The starting design is a 63-residue minibinder that rests its second and third helices against a bacterial DUF255 domain-containing protein. All structures and outcomes here are computed predictions, untested by experiment.

Target sequence: MKYIVLTLLLISSLWSVELGWSDDYEASLKVAQKENKNLYILITSSTCGWCKKFKNTTLQDKEVLKMLNEKYILVHLDRDIDDFPSWMKVKSVPRHYFVTAKGKEIFTFLGYWDSLDFKSFLGDVEEKIKQDIK

Starting design: MSEAIKQLIEIMREALENGAEISESYARDIVRALIKQLLAEGVEGSDELVDLIDEFAERYGLN

Here is the predicted structure of the unmutated complex.
Amino acid sequence: MKYIVLTLLLISSLWSVELGWSDDYEASLKVAQKENKNLYILITSSTCGWCKKFKNTTLQDKEVLKMLNEKYILVHLDRDIDDFPSWMKVKSVPRHYFVTAKGKEIFTFLGYWDSLDFKSFLGDVEEKIKQDIK
Amino acid sequence: MSEAIKQLIEIMREALENGAEISESYARDIVRALIKQLLAEGVEGSDELVDLIDEFAERYGLN
């Protein structure tokens, strides 16, 4: 009985990492290339209150998630646990990166932003991406 | 870079240099305006600019 419960908890832990966000930057670049999408990368830490607020409010907004999923491969990195390229600035969190499938930074900004602000920023980033292609 | 971006940068620098007492709300307004203006103008942020924004955000509790 306890043996079965422990096994299920370990499996459940692995499945929670797979809840729609990758924690593997290098693998995500390969997926992004295959799907012809850019990456959105959220960098957090476990002790970051603003990170928790962002996850529990802005990232629960269905329109935000729709905008993100339509355009990006979604990546979440914990700065204290996960690997990331040395060029990323991870000291201040929550940190938002927009990156091409080839690993080139498009734009970055810092902080908690509510749904209204974050949707506005996403729209502006999409306009920058369009201008960069031209 | 535009005069608007330069003015926002100077506000941030002066606040940090002088240890200004500004509210979280006002600090957030400054950062929002700078993000919006950088994106609108297609300005590529330098490492120095990103570091300044990060220092300002840390000082005033935006992270």
């Amino acid at each position: 009985m306890k043996y079965i419960v422990l096994t299920l908890l370990l499996i459940s832990s692995l499945w929670s990492v797979e809840l729609g966000w990758s924690d593997d930057y290098e693998a995500s670049l390969k997926v992004a290339q295959k799907e012809n999408k850019n990456l959105y990368i959220l960098i957090t830490s476990s002790t970051c209150g603003w990170c928790k607020k962002f996850k529990n409010t802005t990232l629960q907004d269905k329109e935000v998630l729709k905008m993100l999923n339509e355009k990006y491969i979604l990546v979440h990195l914990d700065r204290d646990i996960d690997d990331f390229p040395s060029w990323m600035k991870v000291k201040s969190v929550p940190r938002h990166y927009f990156v091409t499938a080839k690993g080139k930074e498009i734009f970055t900004f810092l902080g908690y932003w509510d749904s209204l602000d974050f949707k506005s920023f996403l729209g502006d980033v999409e306009e920058k991406i369009k201008q960069d292609i031209k | 870079m535009s005069e608007a971006i330069k003015q926002l940068i100077e506000i941030m620098r002066e606040a940090l240099e002088n240890g200004a007492e500004i509210s979280e709300s006002y600090a957030r307004d400054i950062v929002r305006a700078l993000i919006k203006q950088l994106l609108a103008e297609g300005v590529e942020g330098s490492d120095e600019l990103v570091d300044l924004i990060d220092e300002f955000a840390e000082r005033y509790g935006l992270n």

Helix 2 of the binder lies across the target's aromatic Phe107, Phe109, Trp113 and Phe121 and forms salt bridges with Asp117 and Asp124. Helix 3 reaches the target's Lys89, Arg95 and Leu110. Each round alters the running best, which at first is this design.

Would the binder bind better or worse after A57L? Far worse, by prediction. Ala57, in helix 3, only grazes the target's Leu110, whereas leucine packs against it. The added contact does not explain the loss, though a larger side chain may disturb how the helix sits.

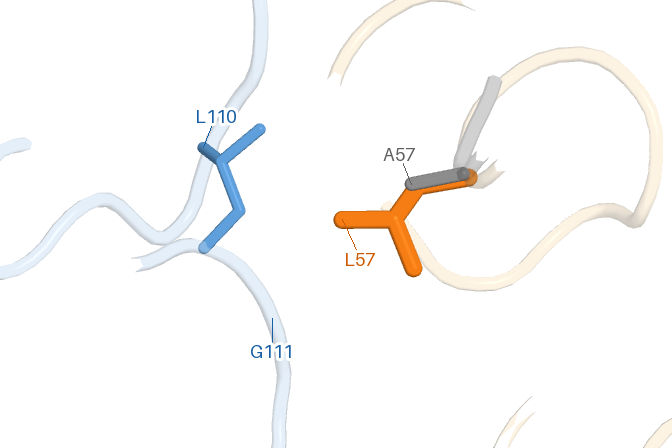
A57L, with the old side chain in gray, the new one in orange, and target residues Leu110 and Gly111 in blue. Here and below, any dashes link polar atoms that lie close in one sampled model; the description keeps to bonds found in a majority of the models.

Where does the R32E variant land relative to the running best? Far below it in predicted binding. Arg32, in helix 2, lies against the target's Trp113 and Phe121 and forms a salt bridge with Asp117. Glutamate keeps the aromatic contacts but puts a negative charge beside Asp117, probably turning attraction into repulsion.

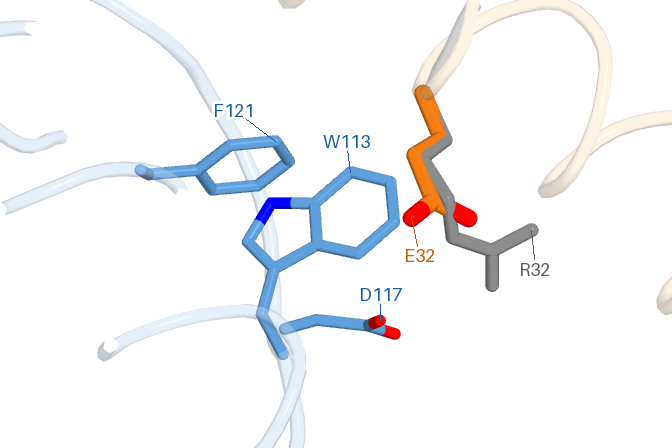
R32E beside target residues Trp113, Asp117 and Phe121.

What's the likely effect of L39D? A large predicted loss in binding. Leu39, in helix 2, nestles among the target's Phe107, Asp124, Val125 and Lys128. The variant cannot be placed reliably, so its contacts are unknown, but a carboxylate seems ill suited to a greasy site bordered by Asp124.

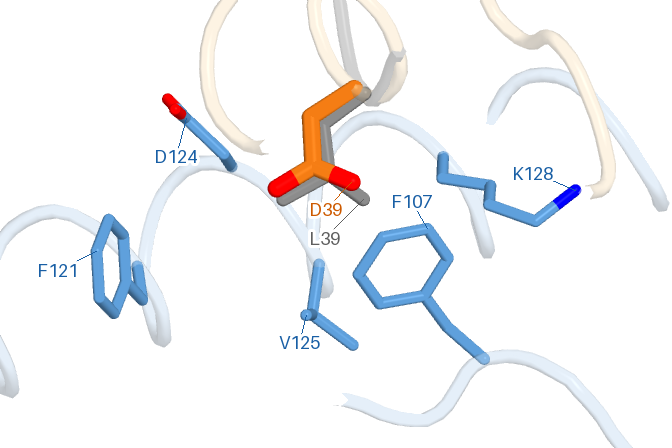
L39D laid onto the earlier design's pose, with target residues Phe107, Asp124, Val125 and Lys128.

True or false: R28E would cost the binder some of its binding. True, and the predicted loss is large. Arg28, in helix 2, hydrogen-bonds to the backbone of the target's Tyr112 and leans on Trp113. Glutamate is shorter and cannot donate that bond, which may matter, although the variant's position is too uncertain to tell.

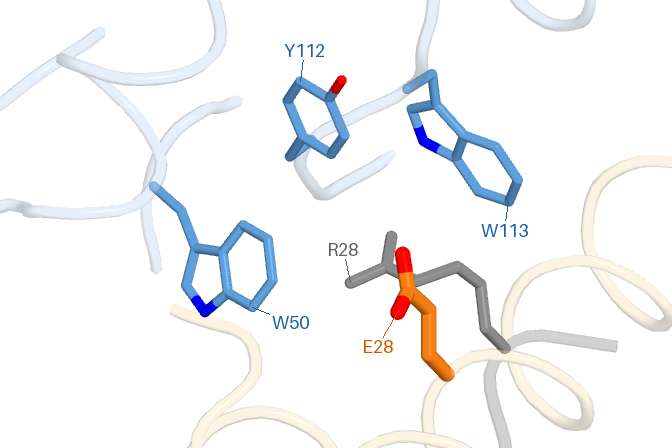
R28E with target residues Trp50, Tyr112 and Trp113.

Relative to the running best, is V31L + E44I a tighter or a looser binder? Tighter, as modelled, and it becomes the running best. Leu31, in helix 2, meets the target's Trp113 as valine did. In the binder's loop, Glu44 only brushed the target's Lys128, while Ile44 makes a hydrophobic contact with Ile106. The binder's Ile53 also settles against the target's Leu110. This round alone cannot divide the credit.

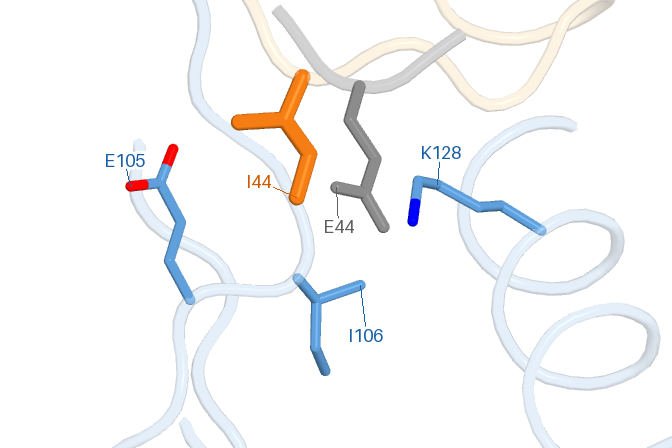
E44I with target residues Glu105, Ile106 and Lys128.

How does L39F stack up against the running best? Far behind it in computed binding. Phenylalanine keeps leucine's contacts with the target's Phe107, Asp124 and Val125 and adds Lys128. However, the binder's Arg32 and Leu38 come away from the target's Phe121 and Phe107, respectively, suggesting that the bulky ring displaces its helix.

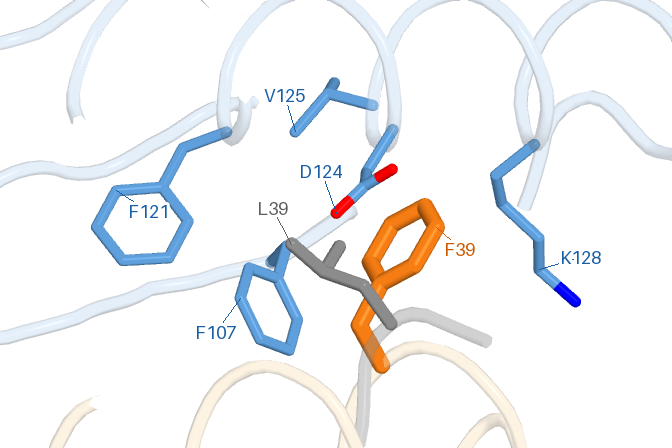
L39F among target residues Phe107, Phe121, Asp124, Val125 and Lys128.

Would the binder bind better or worse after L39H? Much worse, the prediction says. Leucine's fit against the target's Phe107, Asp124 and Val125 gives way to a complex with no dependable arrangement. Histidine's polar, flat ring plausibly mismatches this site in both chemistry and shape.

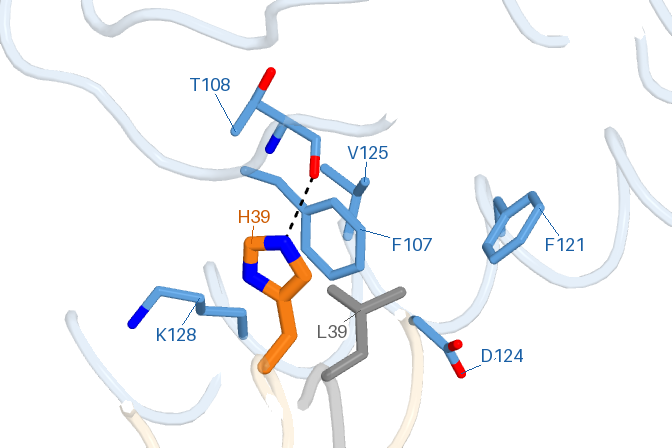
L39H with target residues Phe107, Phe121, Asp124 and Val125.

Where does E24Q + L31V land relative to the running best? On par in predicted binding, so neither substitution is kept. In helix 2, Gln24 still rests on the target's Trp50, and Val31 on Trp113. The binder's Leu39 gains the target's Lys128, while Ile53 loses Leu110. Leucine at position 31 appears to offer little over valine.

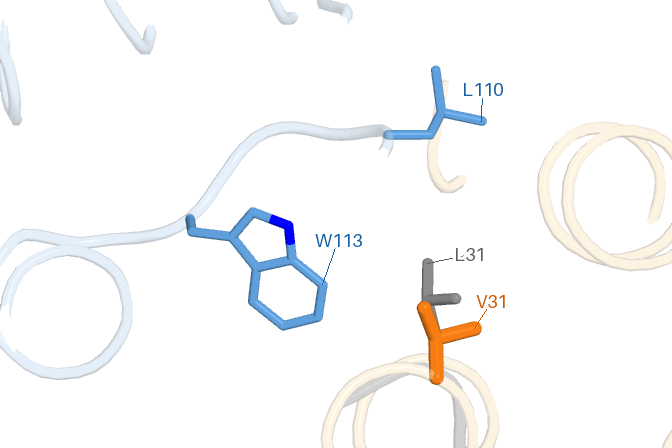
L31V beside target residues Leu110 and Trp113.

What's the likely effect of E24Q + L31V + I44E? A predicted loss in binding. Val31 stays on the target's Trp113, but Gln24 now only skims Trp50, and Glu44 gives up Ile106 for a faint touch on Lys128. The binder's Asn63 also leaves the target's Ser92. Only I44E separates this variant from the previous one, which points to Ile44 as the useful half of the earlier gain.

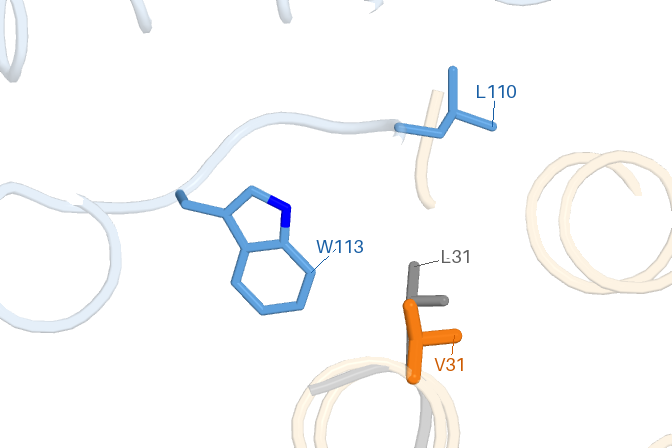
L31V in the triple variant, with target residues Leu110 and Trp113.

True or false: R28Y + V43W + G61F would weaken binding. True, and by a wide predicted margin. Tyr28 preserves the contacts with the target's Tyr112 and Trp113. In the loops, Trp43 hardly reaches the target's Phe107 and Lys128, and Phe61 retains glycine's backbone hydrogen bond to Trp50. Elsewhere contacts are traded, with the binder's Glu24 and Ile53 losing their packing. The aromatics seem to add bulk without finding partners, but none can be blamed individually.

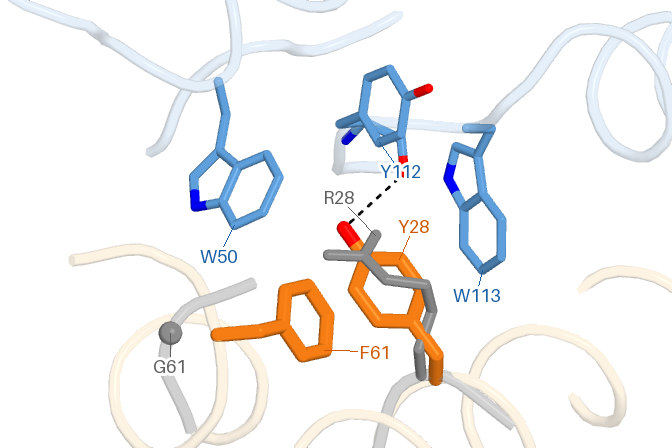
R28Y and G61F with target residues Trp50, Tyr112 and Trp113.

Is L39N + V43I + V50Y a tighter or a looser binder than the running best? Far looser, as computed. Asn39 hydrogen-bonds to the backbone of the target's Asp124 but loses Val125. Ile43, like valine, scarcely meets Phe107, and Tyr50, in helix 3, leaves the target's Lys89 for Thr108 and a hydrogen bond to Glu105. New salt bridges to the target's Lys89 and Lys91 do not compensate. Earlier rounds make losing Leu39 the leading suspect, though it is not isolated here.

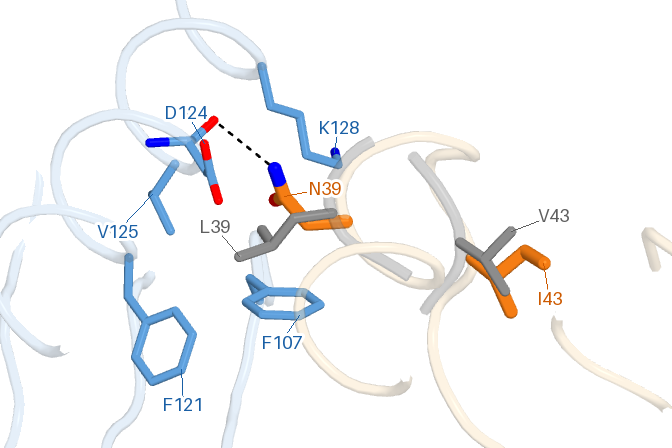
L39N and V43I with target residues Phe107, Asp124 and Val125.

How does G45P stack up against the running best? Ahead of it in predicted binding, so proline is carried forward. The loop residue Gly45 has no lasting target contact, whereas Pro45 sits against the target's Phe107 and Thr108. Neighbouring Ile44 gains the target's Glu105, although Ile35 loses Phe107. Proline adds nonpolar surface and may also steady the loop by restricting its backbone.

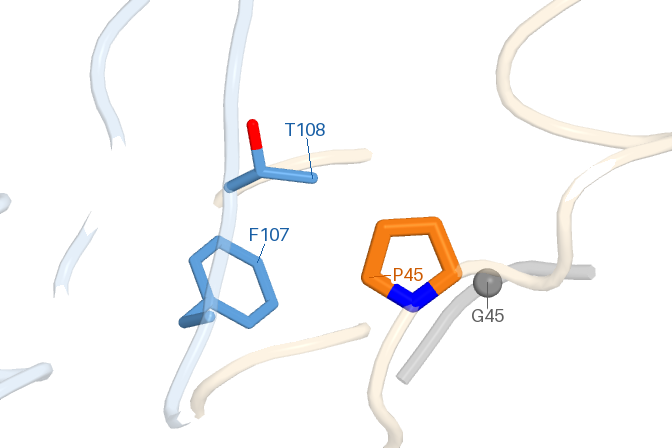
G45P beside target residues Phe107 and Thr108.

Would the binder bind better or worse after E24Q? Neither; binding is expected to be similar, and Glu24 stays. Both side chains lie against the target's Trp50, so this contact apparently has no need of a negative charge.

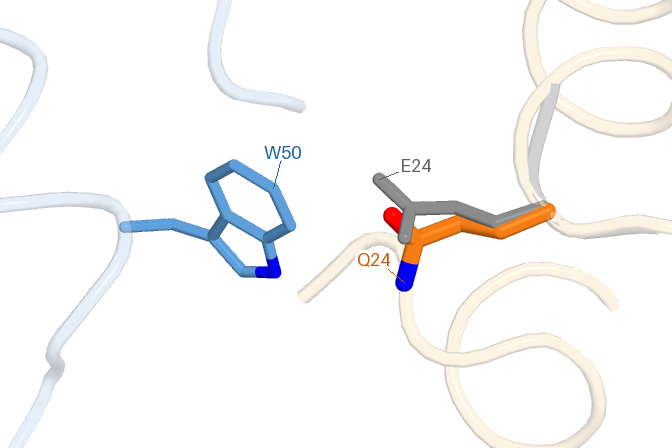
E24Q beside target residue Trp50.

Where does G42D + A57Y land relative to the running best? Below it, by prediction. The loop's Gly42 only grazed the target's Lys128; Asp42 forms a salt bridge with it but also approaches the like-charged Asp132. Tyr57 reaches beyond alanine to pack against the target's Leu110 and Gly111 and hydrogen-bond to the Tyr112 backbone. Repulsion, lost glycine flexibility or added bulk could outweigh these contacts, and this round cannot distinguish them.

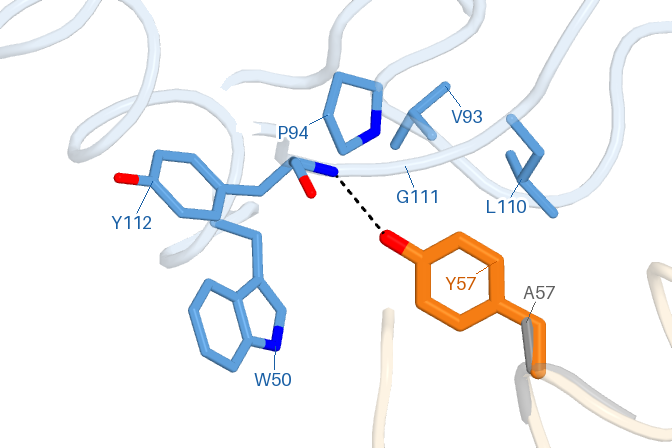
A57Y with target residues Trp50, Leu110, Gly111 and Tyr112.

What's the likely effect of I11R + E24Q? No real change in predicted binding, and the running best stands. Position 11, in helix 1, makes no persistent target contact as either isoleucine or arginine, and Gln24 keeps the target's Trp50. Since E24Q alone is neutral, I11R appears neutral too.

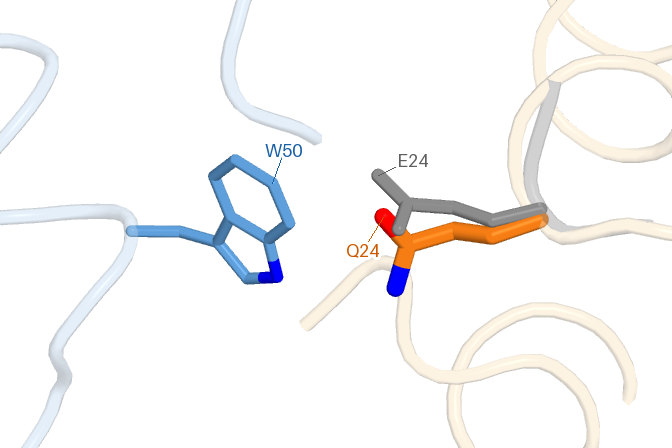
E24Q in the double variant, with target residue Trp50.

True or false: K36R + L39Q would cost the binder some binding. True; the modelled loss is large. Lys36, in helix 2, hydrogen-bonds to the target's Ser120 and pairs with Asp124. Arginine stays on Phe121 but exchanges those links for a salt bridge to Asp117. Gln39 bonds to the target's Phe121 backbone and, like asparagine, loses Val125. This fits a preference for leucine, though either substitution could contribute.

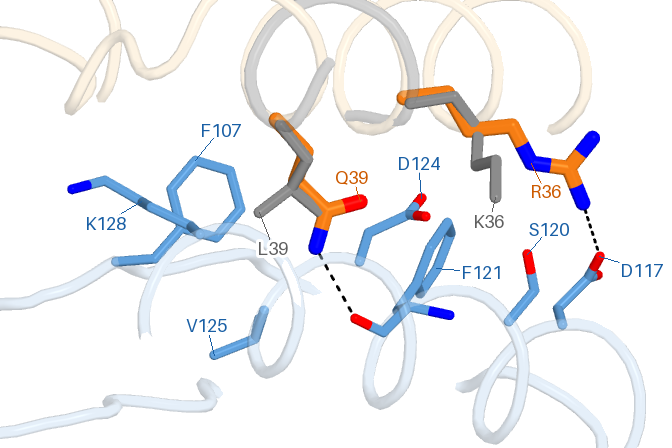
K36R and L39Q with target residues Asp117, Ser120, Phe121, Asp124 and Val125.

Is L31N + I53V + N63V a tighter or a looser binder than the running best? Tighter, by prediction, and all three substitutions are kept. Asn31 retains the target's Trp113 and adds a hydrogen bond to the Leu110 backbone, which leucine's side chain cannot make. Val53, in helix 3, holds Leu110 as isoleucine did. The terminal Val63 trades a hydrogen bond to the target's Ser92 for packing against Ser92, Val93 and Leu110. The binder's Asp54 and Glu58 now bond to Ser92, and Ile35 regains the target's Phe107. The gain belongs to the set as a whole.

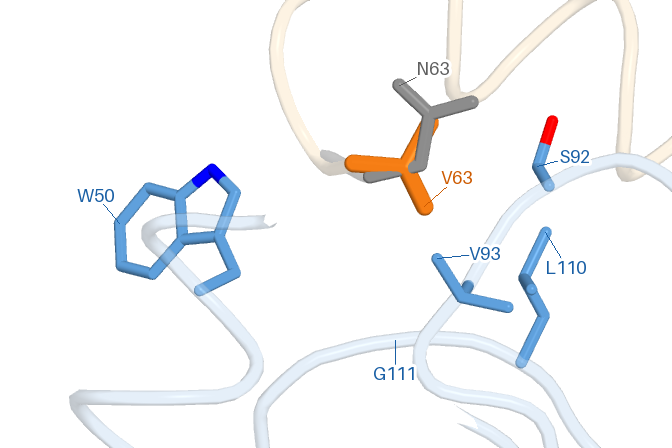
N63V with target residues Ser92, Val93 and Leu110.

How does E58R stack up against the running best? Roughly level in computed binding, so Glu58 remains. In helix 3, glutamate hydrogen-bonds to the target's Ser92, which arginine only brushes. The binder's Asp54 gains the target's Lys91 but loses its salt bridge to Arg95, and Val53 and Val63 shed some packing. The contacts do not explain why this costs so little.

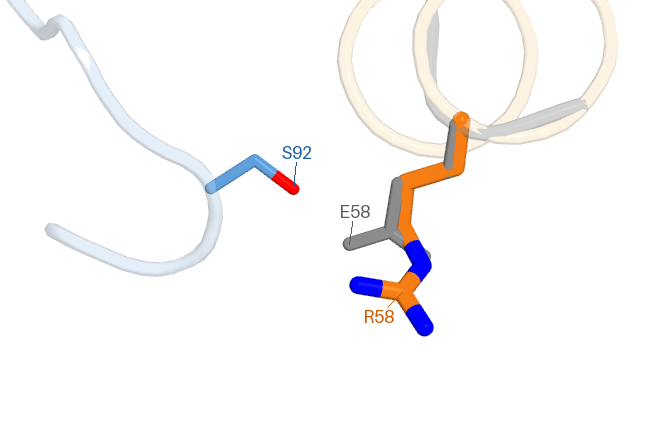
E58R beside target residue Ser92.

The overall best design carries V31N + E44I + G45P + I53V + N63V relative to the start and is predicted to bind far better, with a confidently modelled interface.

Final design: MSEAIKQLIEIMREALENGAEISESYARDINRALIKQLLAEGVIPSDELVDLVDEFAERYGLV

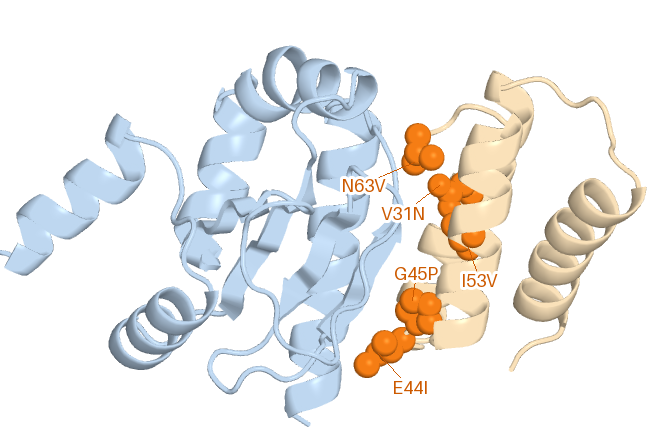
The final complex, with the target in pale blue, the binder in pale orange, and side chains that differ from the start as orange spheres.

For this target, the predictions favor a helix that covers the aromatic patch with aliphatic side chains, here the binder's Ile35, Leu38 and Leu39, while Arg32 and Lys36 pair with the target's Asp117 and Asp124 and Arg28 rests on Trp113. They also favor nonpolar loop residues, Ile44 and Pro45, along the target's Glu105 to Thr108. The binder's Asn31, Val53 and Val63 are favored as a group, combining a backbone hydrogen bond with compact packing around the target's Leu110. Binder positions 11, 24 and 58 tolerate the substitutions tried.

The predictions argue against glutamate at binder positions 28 and 32, against charged, polar or aromatic replacements for Leu39, and, more tentatively, against enlarging Ala57. Extra contacts alone do not ensure better predicted binding: the favored side chains suit their sites in size and charge.